User: The site on this RidA family protein from Actinomycetes is largely helical, with leucine, valine and proline side chains scattered among acidic and hydroxyl groups. How does a nanobody cover the greasy patches while accommodating the polar ones?

Target: MLGRVTIERSNPPALHATPGYHHVTKIRADELVMLAGQCPLQPSGELAKGGLTGQTEQVIQNILVALDAAGATPTDVVRTVIYVASPVREQLSAVWTQLNESPLAPAFTSASTLLGVAQLGFPGQLVEIDVTAAL

Starting nanobody: QVQLQESGGGLVQPGGSLRLSCAASGSPISKLIVGWYRQAPGKQRELVAAISTSGFTFYADSVKGRFTISRDNAKNTVYLQMNSLKPEDTAVYYCTAFDKEELKDYWGQGTQVTVSS

A model of the two together, with the target as the first chain:
Amino acid sequence: MLGRVTIERSNPPALHATPGYHHVTKIRADELVMLAGQCPLQPSGELAKGGLTGQTEQVIQNILVALDAAGATPTDVVRTVIYVASPVREQLSAVWTQLNESPLAPAFTSASTLLGVAQLGFPGQLVEIDVTAAL
Amino acid sequence: QVQLQESGGGLVQPGGSLRLSCAASGSPISKLIVGWYRQAPGKQRELVAAISTSGFTFYADSVKGRFTISRDNAKNTVYLQMNSLKPEDTAVYYCTAFDKEELKDYWGQGTQVTVSS
Repeated sequence: MLGRVTIERSNPPALHATPGYHHVTKIRADELVMLAGQCPLQPSGELAKGGLTGQTEQVIQNILVALDAAGATPTDVVRTVIYVASPVREQLSAVWTQLNESPLAPAFTSASTLLGVAQLGFPGQLVEIDVTAAL
Repeated sequence: QVQLQESGGGLVQPGGSLRLSCAASGSPISKLIVGWYRQAPGKQRELVAAISTSGFTFYADSVKGRFTISRDNAKNTVYLQMNSLKPEDTAVYYCTAFDKEELKDYWGQGTQVTVSS
């Protein structure tokens, strides 16, 4: 029993309703696990095919690999920031839906931010996700 | 309170098959995100396969094409069909579940799979 690790997710009633994340994630933990922004590159360094959907799938896989290596699971995630290189709001919503239908879905019940941005760092990159977990 | 009971593990020869079962009680399995983790001695645990509440499936690259996750809501059970087993698949396999409404995760006690000639 881990006994000392707590993750409390809450929505104060004075704040607006959310589509699955919580306004506040409060933790007591021994370690922070910070992932570098996860990009849609395959292990070879090649950009994943399949546009935003395929790139989002690759980022999901990369986050799961990194969490596994750190001894964490998606339920240990306490903060996410999701960057989508698109001016089209519907594409942001599509990414959110895809993430919430994936094994990473528990991560997006914590404090989360979803942004449209003009550019990301790798050529052709459409999505990047920052993840922090607590153990 | 959700409880998960794994079954179906055992000893099998390379190239063989096993089917693991994860029976849930305390909640309809259709409300849970269900996954299978495995852990071999001395290694980090890894997510092997998962199925979302809407039925979308995920597989680790190491098992794609060999393992199939499925859900039977009437039996409140998730299955992992493991075909073409390799010695590298030897591990304790854990069923896990996450309830998004209660914000709780659940783990079974694990079932041993051993692939050896």

Advisor: In the starting model, binder L47 and F58 lie against target L64 and P103, while binder F98 and L103 meet around target T109. Hydrogen bonds reach target D68, A69, T75 and E101. Numbering is sequential along each chain, with no antibody scheme. Every structure and effect described here is computed, not measured.

User: Take F98Y+L103F, in CDR3. F98 rests on target T75, P106 and T109, and L103 on target R9, H22 and T109. Is this mutant predicted to strengthen or weaken binding?

Advisor: Predicted to weaken it greatly, so the starting design remains the running best. No reliable pose emerges. Both side chains grow, suggesting crowding, but this pair cannot separate their effects.

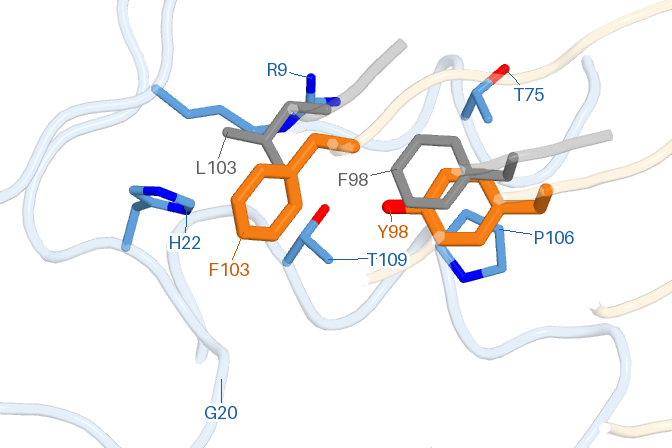
F98Y+L103F near target R9, H22, T75, P106 and T109, with old side chains gray, new ones orange and target residues blue. These views use one predicted model apiece and draw its polar contacts as dashes; some don't hold up in repeat predictions, and the text doesn't count them.

User: Suppose I33G+F58G were present. I33 in CDR1 grazes target A105 and P106, and F58 in CDR2 covers target Q61, L64 and P103. Would this be a poorer binder?

Advisor: Yes, a much poorer one in the prediction, and its placement is uncertain. The glycines probably remove useful nonpolar surface and may loosen the backbone.

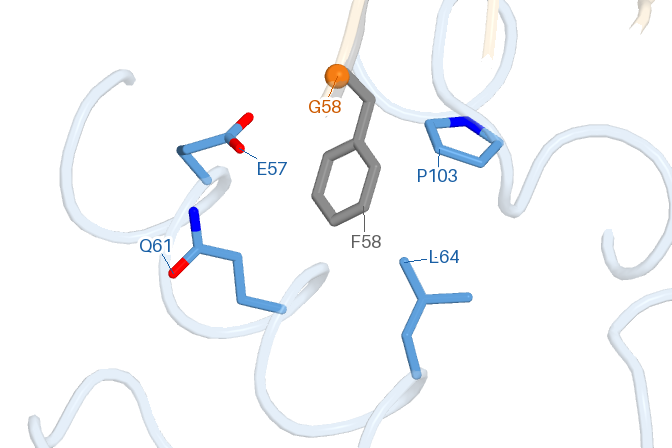
F58G, overlaid on the earlier pose, beside target E57, Q61, L64 and P103.

User: If F98L, replacing the ring on target T75, P106 and T109, were the only difference from the running best, would binding remain the same?

Advisor: No, it is predicted to decrease. The new contacts are unresolved, but leucine keeps the hydrophobic character, so the ring's size or flatness likely matters.

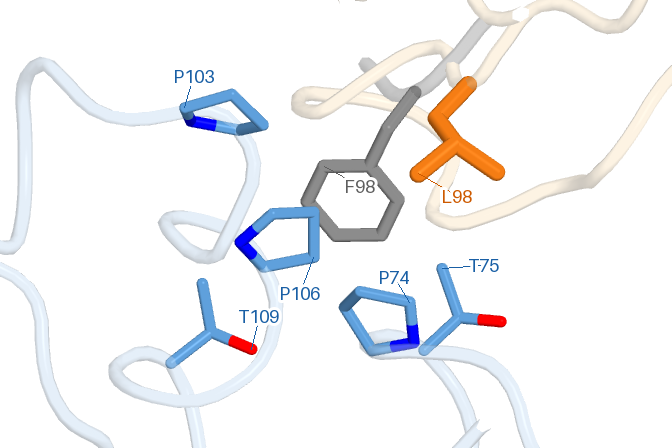
F98L among target P74, T75, P103, P106 and T109.

User: F56 in CDR2 leans on target E101, and L103 on target R9, H22 and T109. Should F56S+L103V strengthen or weaken binding?

Advisor: It is predicted to weaken it, with no dependable pose. Both side chains shrink and may no longer reach their partners.

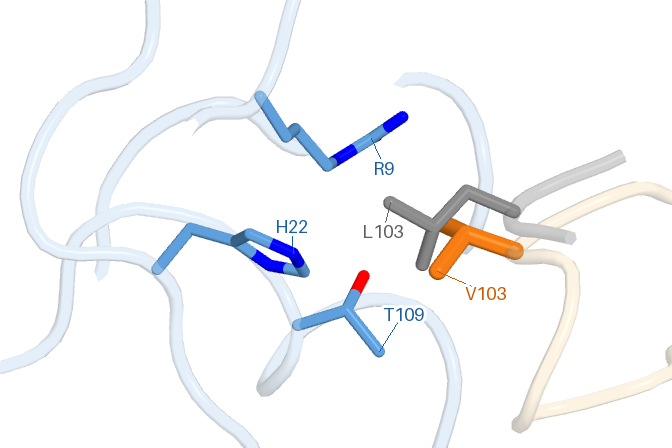
L103V beside target R9, H22 and T109.

User: Suppose F56Y+F98G replaced the ring on target E101 and the ring on target T75, P106 and T109. Would the binder be poorer?

Advisor: Yes, predicted binding falls sharply, and the model cannot settle on a placement. Deleting the F98 side chain is the more drastic change, though the added hydroxyl could contribute.

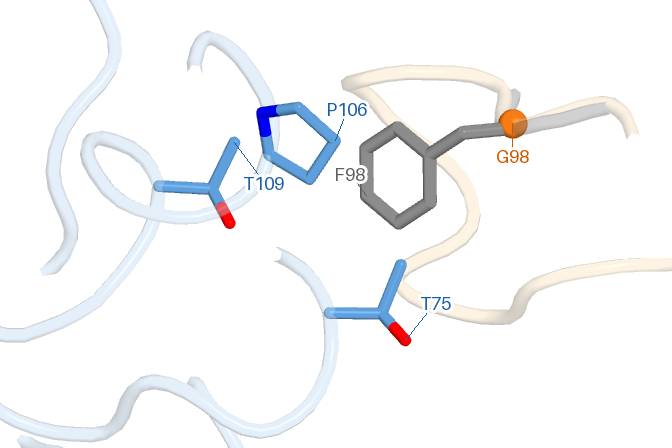
F98G, overlaid on the earlier pose, with target T75, P106 and T109.

User: With only F98Y, at that same patch of target T75, P106 and T109, would binding remain the same?

Advisor: No, it is expected to drop steeply. There is no trustworthy pose to inspect, but the sole addition is a hydroxyl, which may be awkward to fit or costly to remove from water.

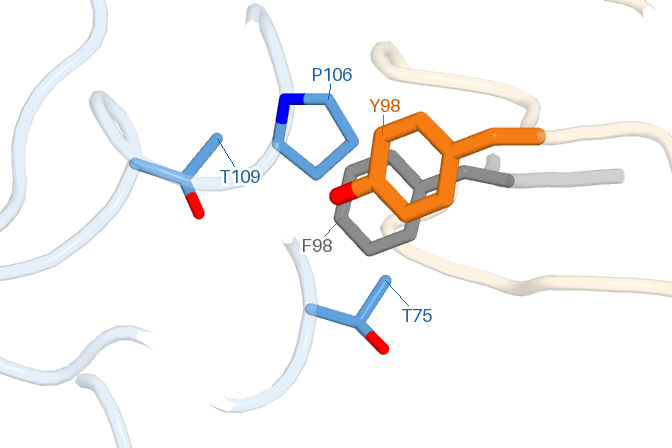
F98Y beside target T75, P106 and T109.

User: In CDR3, L103 touches target R9, H22 and T109, while D105 touches and hydrogen-bonds to target T75. Is L103M+D105N predicted to strengthen or weaken binding?

Advisor: Predicted to weaken it greatly, leaving the contacts unclear. Methionine's longer, more flexible chain or the lost negative charge could be responsible.

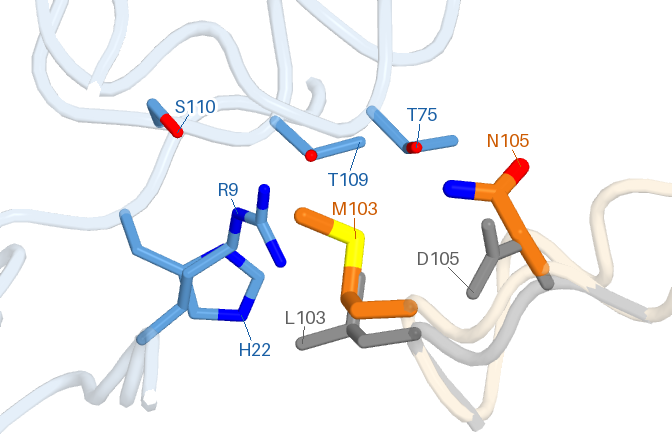
L103M+D105N, overlaid on the earlier pose, near target R9, H22, T75 and T109.

User: Suppose D105S shortened the side chain bonded to target T75. Would the binder be poorer?

Advisor: No, it is predicted to be about as good, and the starting design stays the running best. Serine loses the hydrogen bond and only brushes target T75, so that bond seems to contribute little overall.

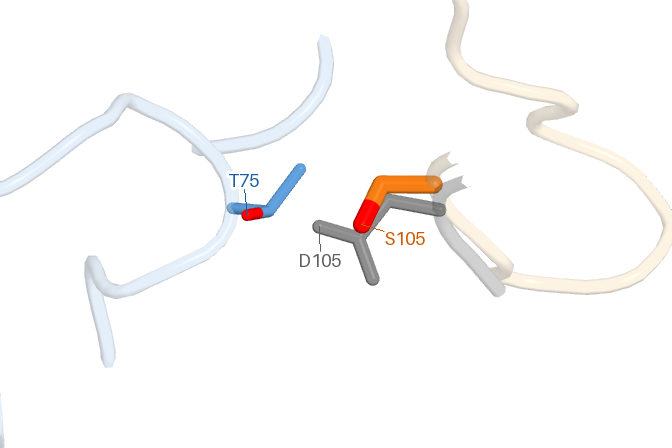
D105S beside target T75.

User: If L103F alone changed the residue against target R9, H22 and T109, would binding remain the same?

Advisor: No, computed binding decreases greatly, and no convincing pose is found. A rigid aromatic ring may be too bulky for the space leucine occupies.

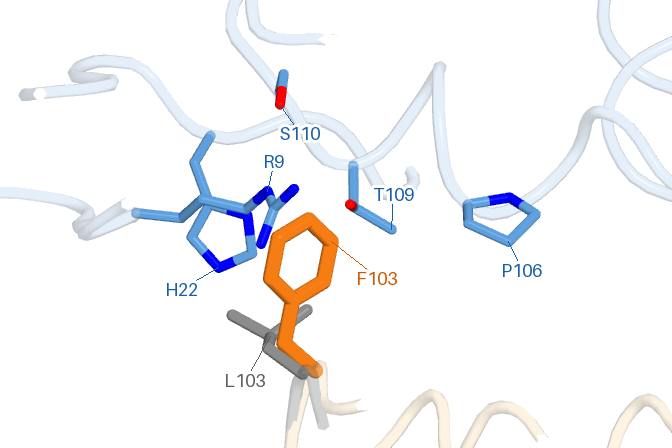
L103F, overlaid on the earlier pose, near target R9, H22, P106 and T109.

User: S52 in CDR2 touches and hydrogen-bonds to target E101, and L103 meets target R9, H22 and T109. Which way does S52N+L103M move binding?

Advisor: It is predicted to weaken it severely, with the arrangement left in doubt. Asparagine may crowd target E101. Both mutants containing L103M fare badly, which casts suspicion on methionine without isolating it.

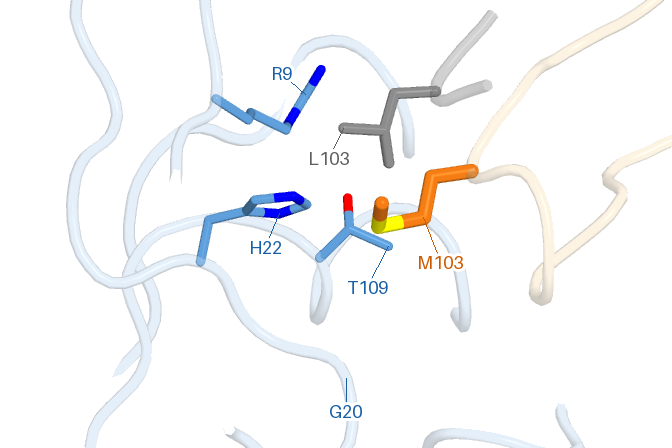
L103M near target R9, G20, H22 and T109.

User: Suppose L103P were present, again at the contact with target R9, H22 and T109. Would the binder be poorer?

Advisor: Yes, far poorer by prediction, with no clear docking position. Proline has less reach and constrains the backbone, so it may distort CDR3.

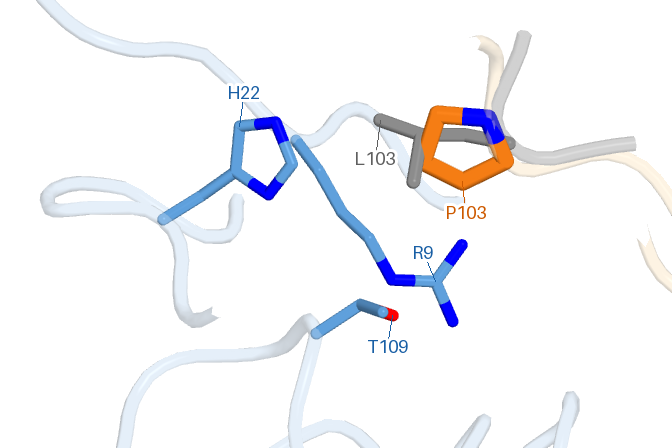
L103P beside target R9, H22 and T109.

User: S54 in CDR2 hydrogen-bonds to target E101. If S54A were the only difference, would binding remain the same?

Advisor: No, it is predicted to increase greatly, and this mutant becomes the running best. A54 rests against target E101. The binder's framework also gains contacts: Q44 and R45 hydrogen-bond to the backbone of target D68 and G71 respectively, and L47 settles against target D68. Perhaps the serine's bond does not repay the cost of shedding water, and alanine lets the whole nanobody seat more closely.

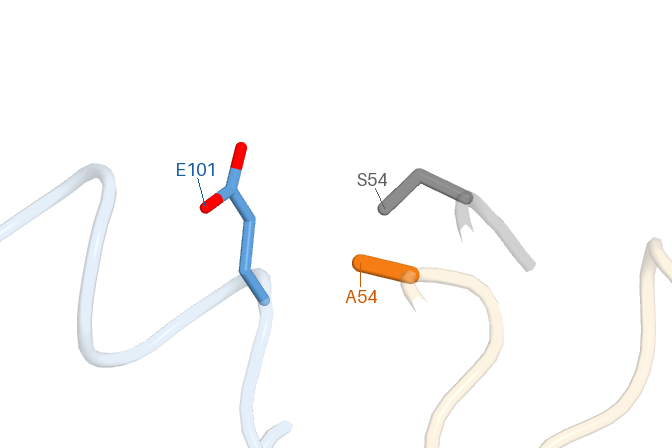
S54A beside target E101.

User: With S54A carried forward, F56S removes the ring lying on target E101. Is it predicted to strengthen or weaken binding?

Advisor: Predicted to weaken it greatly. S56 only skims target E101, S102 and P103. Binder Q44 loses its bond to target D68, binder L47 its packing there, and binder F58 its contact with target V65. The ring probably braces the wider interface by lying along the glutamate's carbon chain.

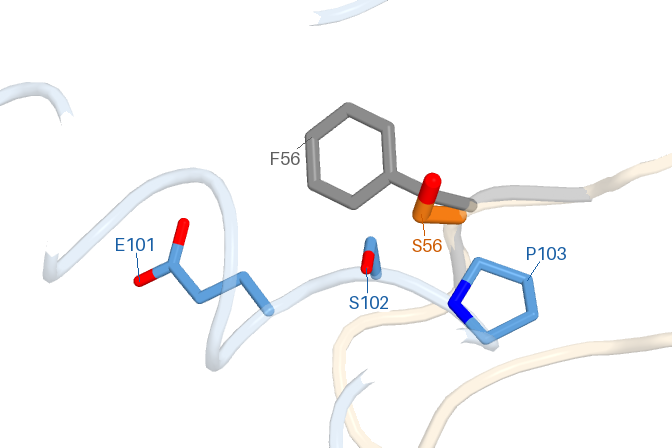
F56S near target E101, S102 and P103.

User: Suppose F56S+L103V were present alongside S54A, altering the contacts with target E101 and with target R9, H22 and T109. Would the binder be poorer?

Advisor: Yes, it is predicted to be much poorer than the running best, and it cannot be placed reliably. F56S alone is very costly, so valine's share is unknown.

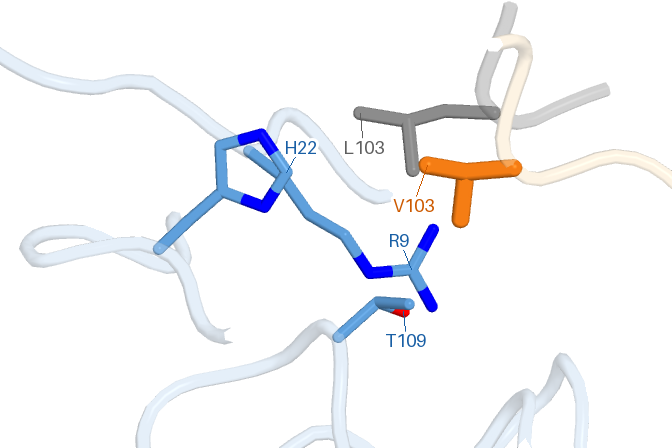
L103V with target R9, H22 and T109.

User: Binder I33 now sits on target P103 and P106, and D105 still bonds to target T75. Would I33V+D105E leave binding the same?

Advisor: No, predicted binding increases, and both mutations join S54A in the running best. V33 keeps the same partners, while E105 hydrogen-bonds to target T73 as well as T75. Glutamate's extra reach is a plausible reason, though neither mutation is tested alone.

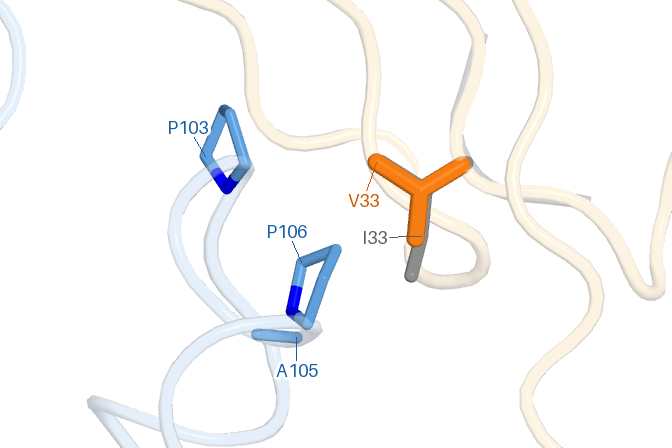
I33V near target P103, A105 and P106.

User: I29 and K31 in CDR1 make no lasting contact with the target. Is I29S+K31I predicted to strengthen or weaken binding?

Advisor: Predicted to strengthen it, so both enter the running best. Neither new residue touches the target consistently, but binder L32 now meets target A105, and binder E105 nestles against target T73. The loop may shift, although direct contacts at the mutated positions do not explain the gain.

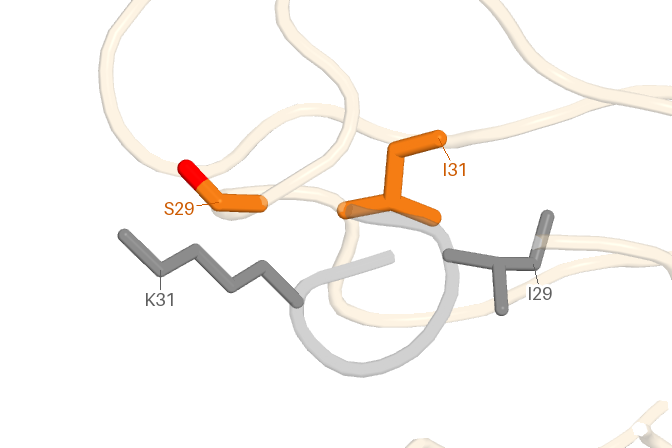
I29S+K31I, with the old binder overlaid on the new pose and no target residue near enough to draw.

User: Suppose L32T+F98M were present. L32 touches target A105, and F98 covers target T75, P106 and T109. Would the binder be poorer?

Advisor: Yes, much poorer according to the model, which finds no firm pose. Methionine lacks the flat ring, and threonine is shorter and more polar than leucine. Either could undermine the packing.

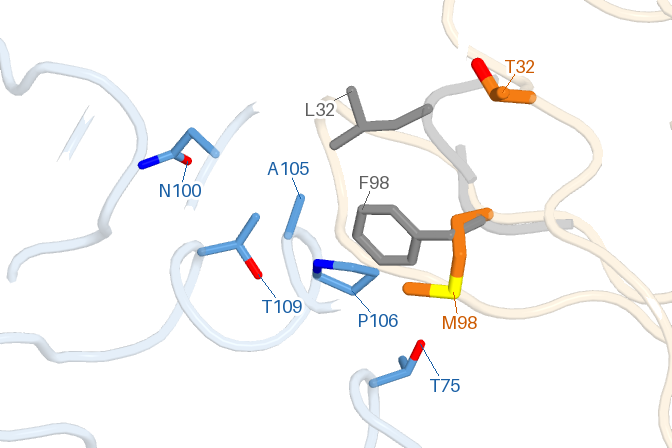
L32T+F98M, overlaid on the earlier pose, near target T75, N100, A105, P106 and T109.

User: F58 now lies on target L64, V65 and P103, and F98 on target T75, P106 and T109. With F58H+F98Y, would binding remain the same?

Advisor: No, it is predicted to decrease. H58 and the backbone of binder T57 both hydrogen-bond to target Q61. H58 also touches target L64 and P103 but loses V65, while Y98 loses target T109. The new bonds apparently fail to offset the lost packing, though F98Y, harmful by itself earlier, may account for the decline.

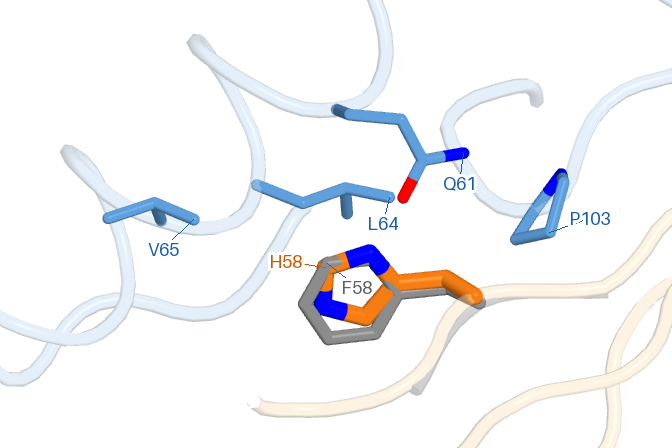
F58H among target Q61, L64, V65 and P103.

User: Which design is best overall?

Advisor: The one carrying I29S+K31I+I33V+S54A+D105E. It is predicted to bind far better than the start, with a confidently modelled interface.

Final nanobody: QVQLQESGGGLVQPGGSLRLSCAASGSPSSILVVGWYRQAPGKQRELVAAISTAGFTFYADSVKGRFTISRDNAKNTVYLQMNSLKPEDTAVYYCTAFDKEELKEYWGQGTQVTVSS

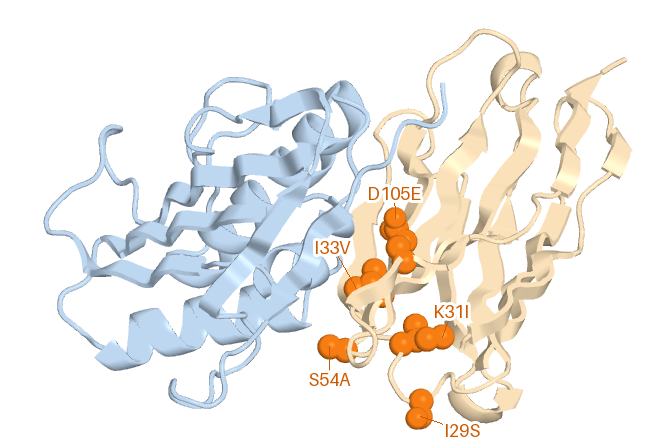
The final complex, with the target pale blue, the binder pale orange and the side chains that differ from the start as orange spheres.

User: What does this target want from a binder?

Advisor: The predictions favor closely fitted nonpolar side chains. In CDR3, that means phenylalanine at 98 against target T75, P106 and T109, and leucine at 103 against target R9, H22 and T109. In CDR2, they favor alanine at 54 and phenylalanine at 56, both against target E101 despite its charge. Binder F58 appears to suit target L64, V65 and P103, although no mutant isolates it.

Around these, framework Q44, R45 and L47 hydrogen-bond to the target stretch from D68 to G71. Glutamate at binder position 105, reaching target T73 and T75, is favored together with valine at 33. So is the CDR1 pair S29 and I31, which may help position binder L32.

The predictions argue against tyrosine or leucine at 98, phenylalanine or proline at 103, and serine at 56. They also caution against judging a design by its hydrogen bonds: giving one up is neutral at binder position 105 and accompanies a large gain at 54.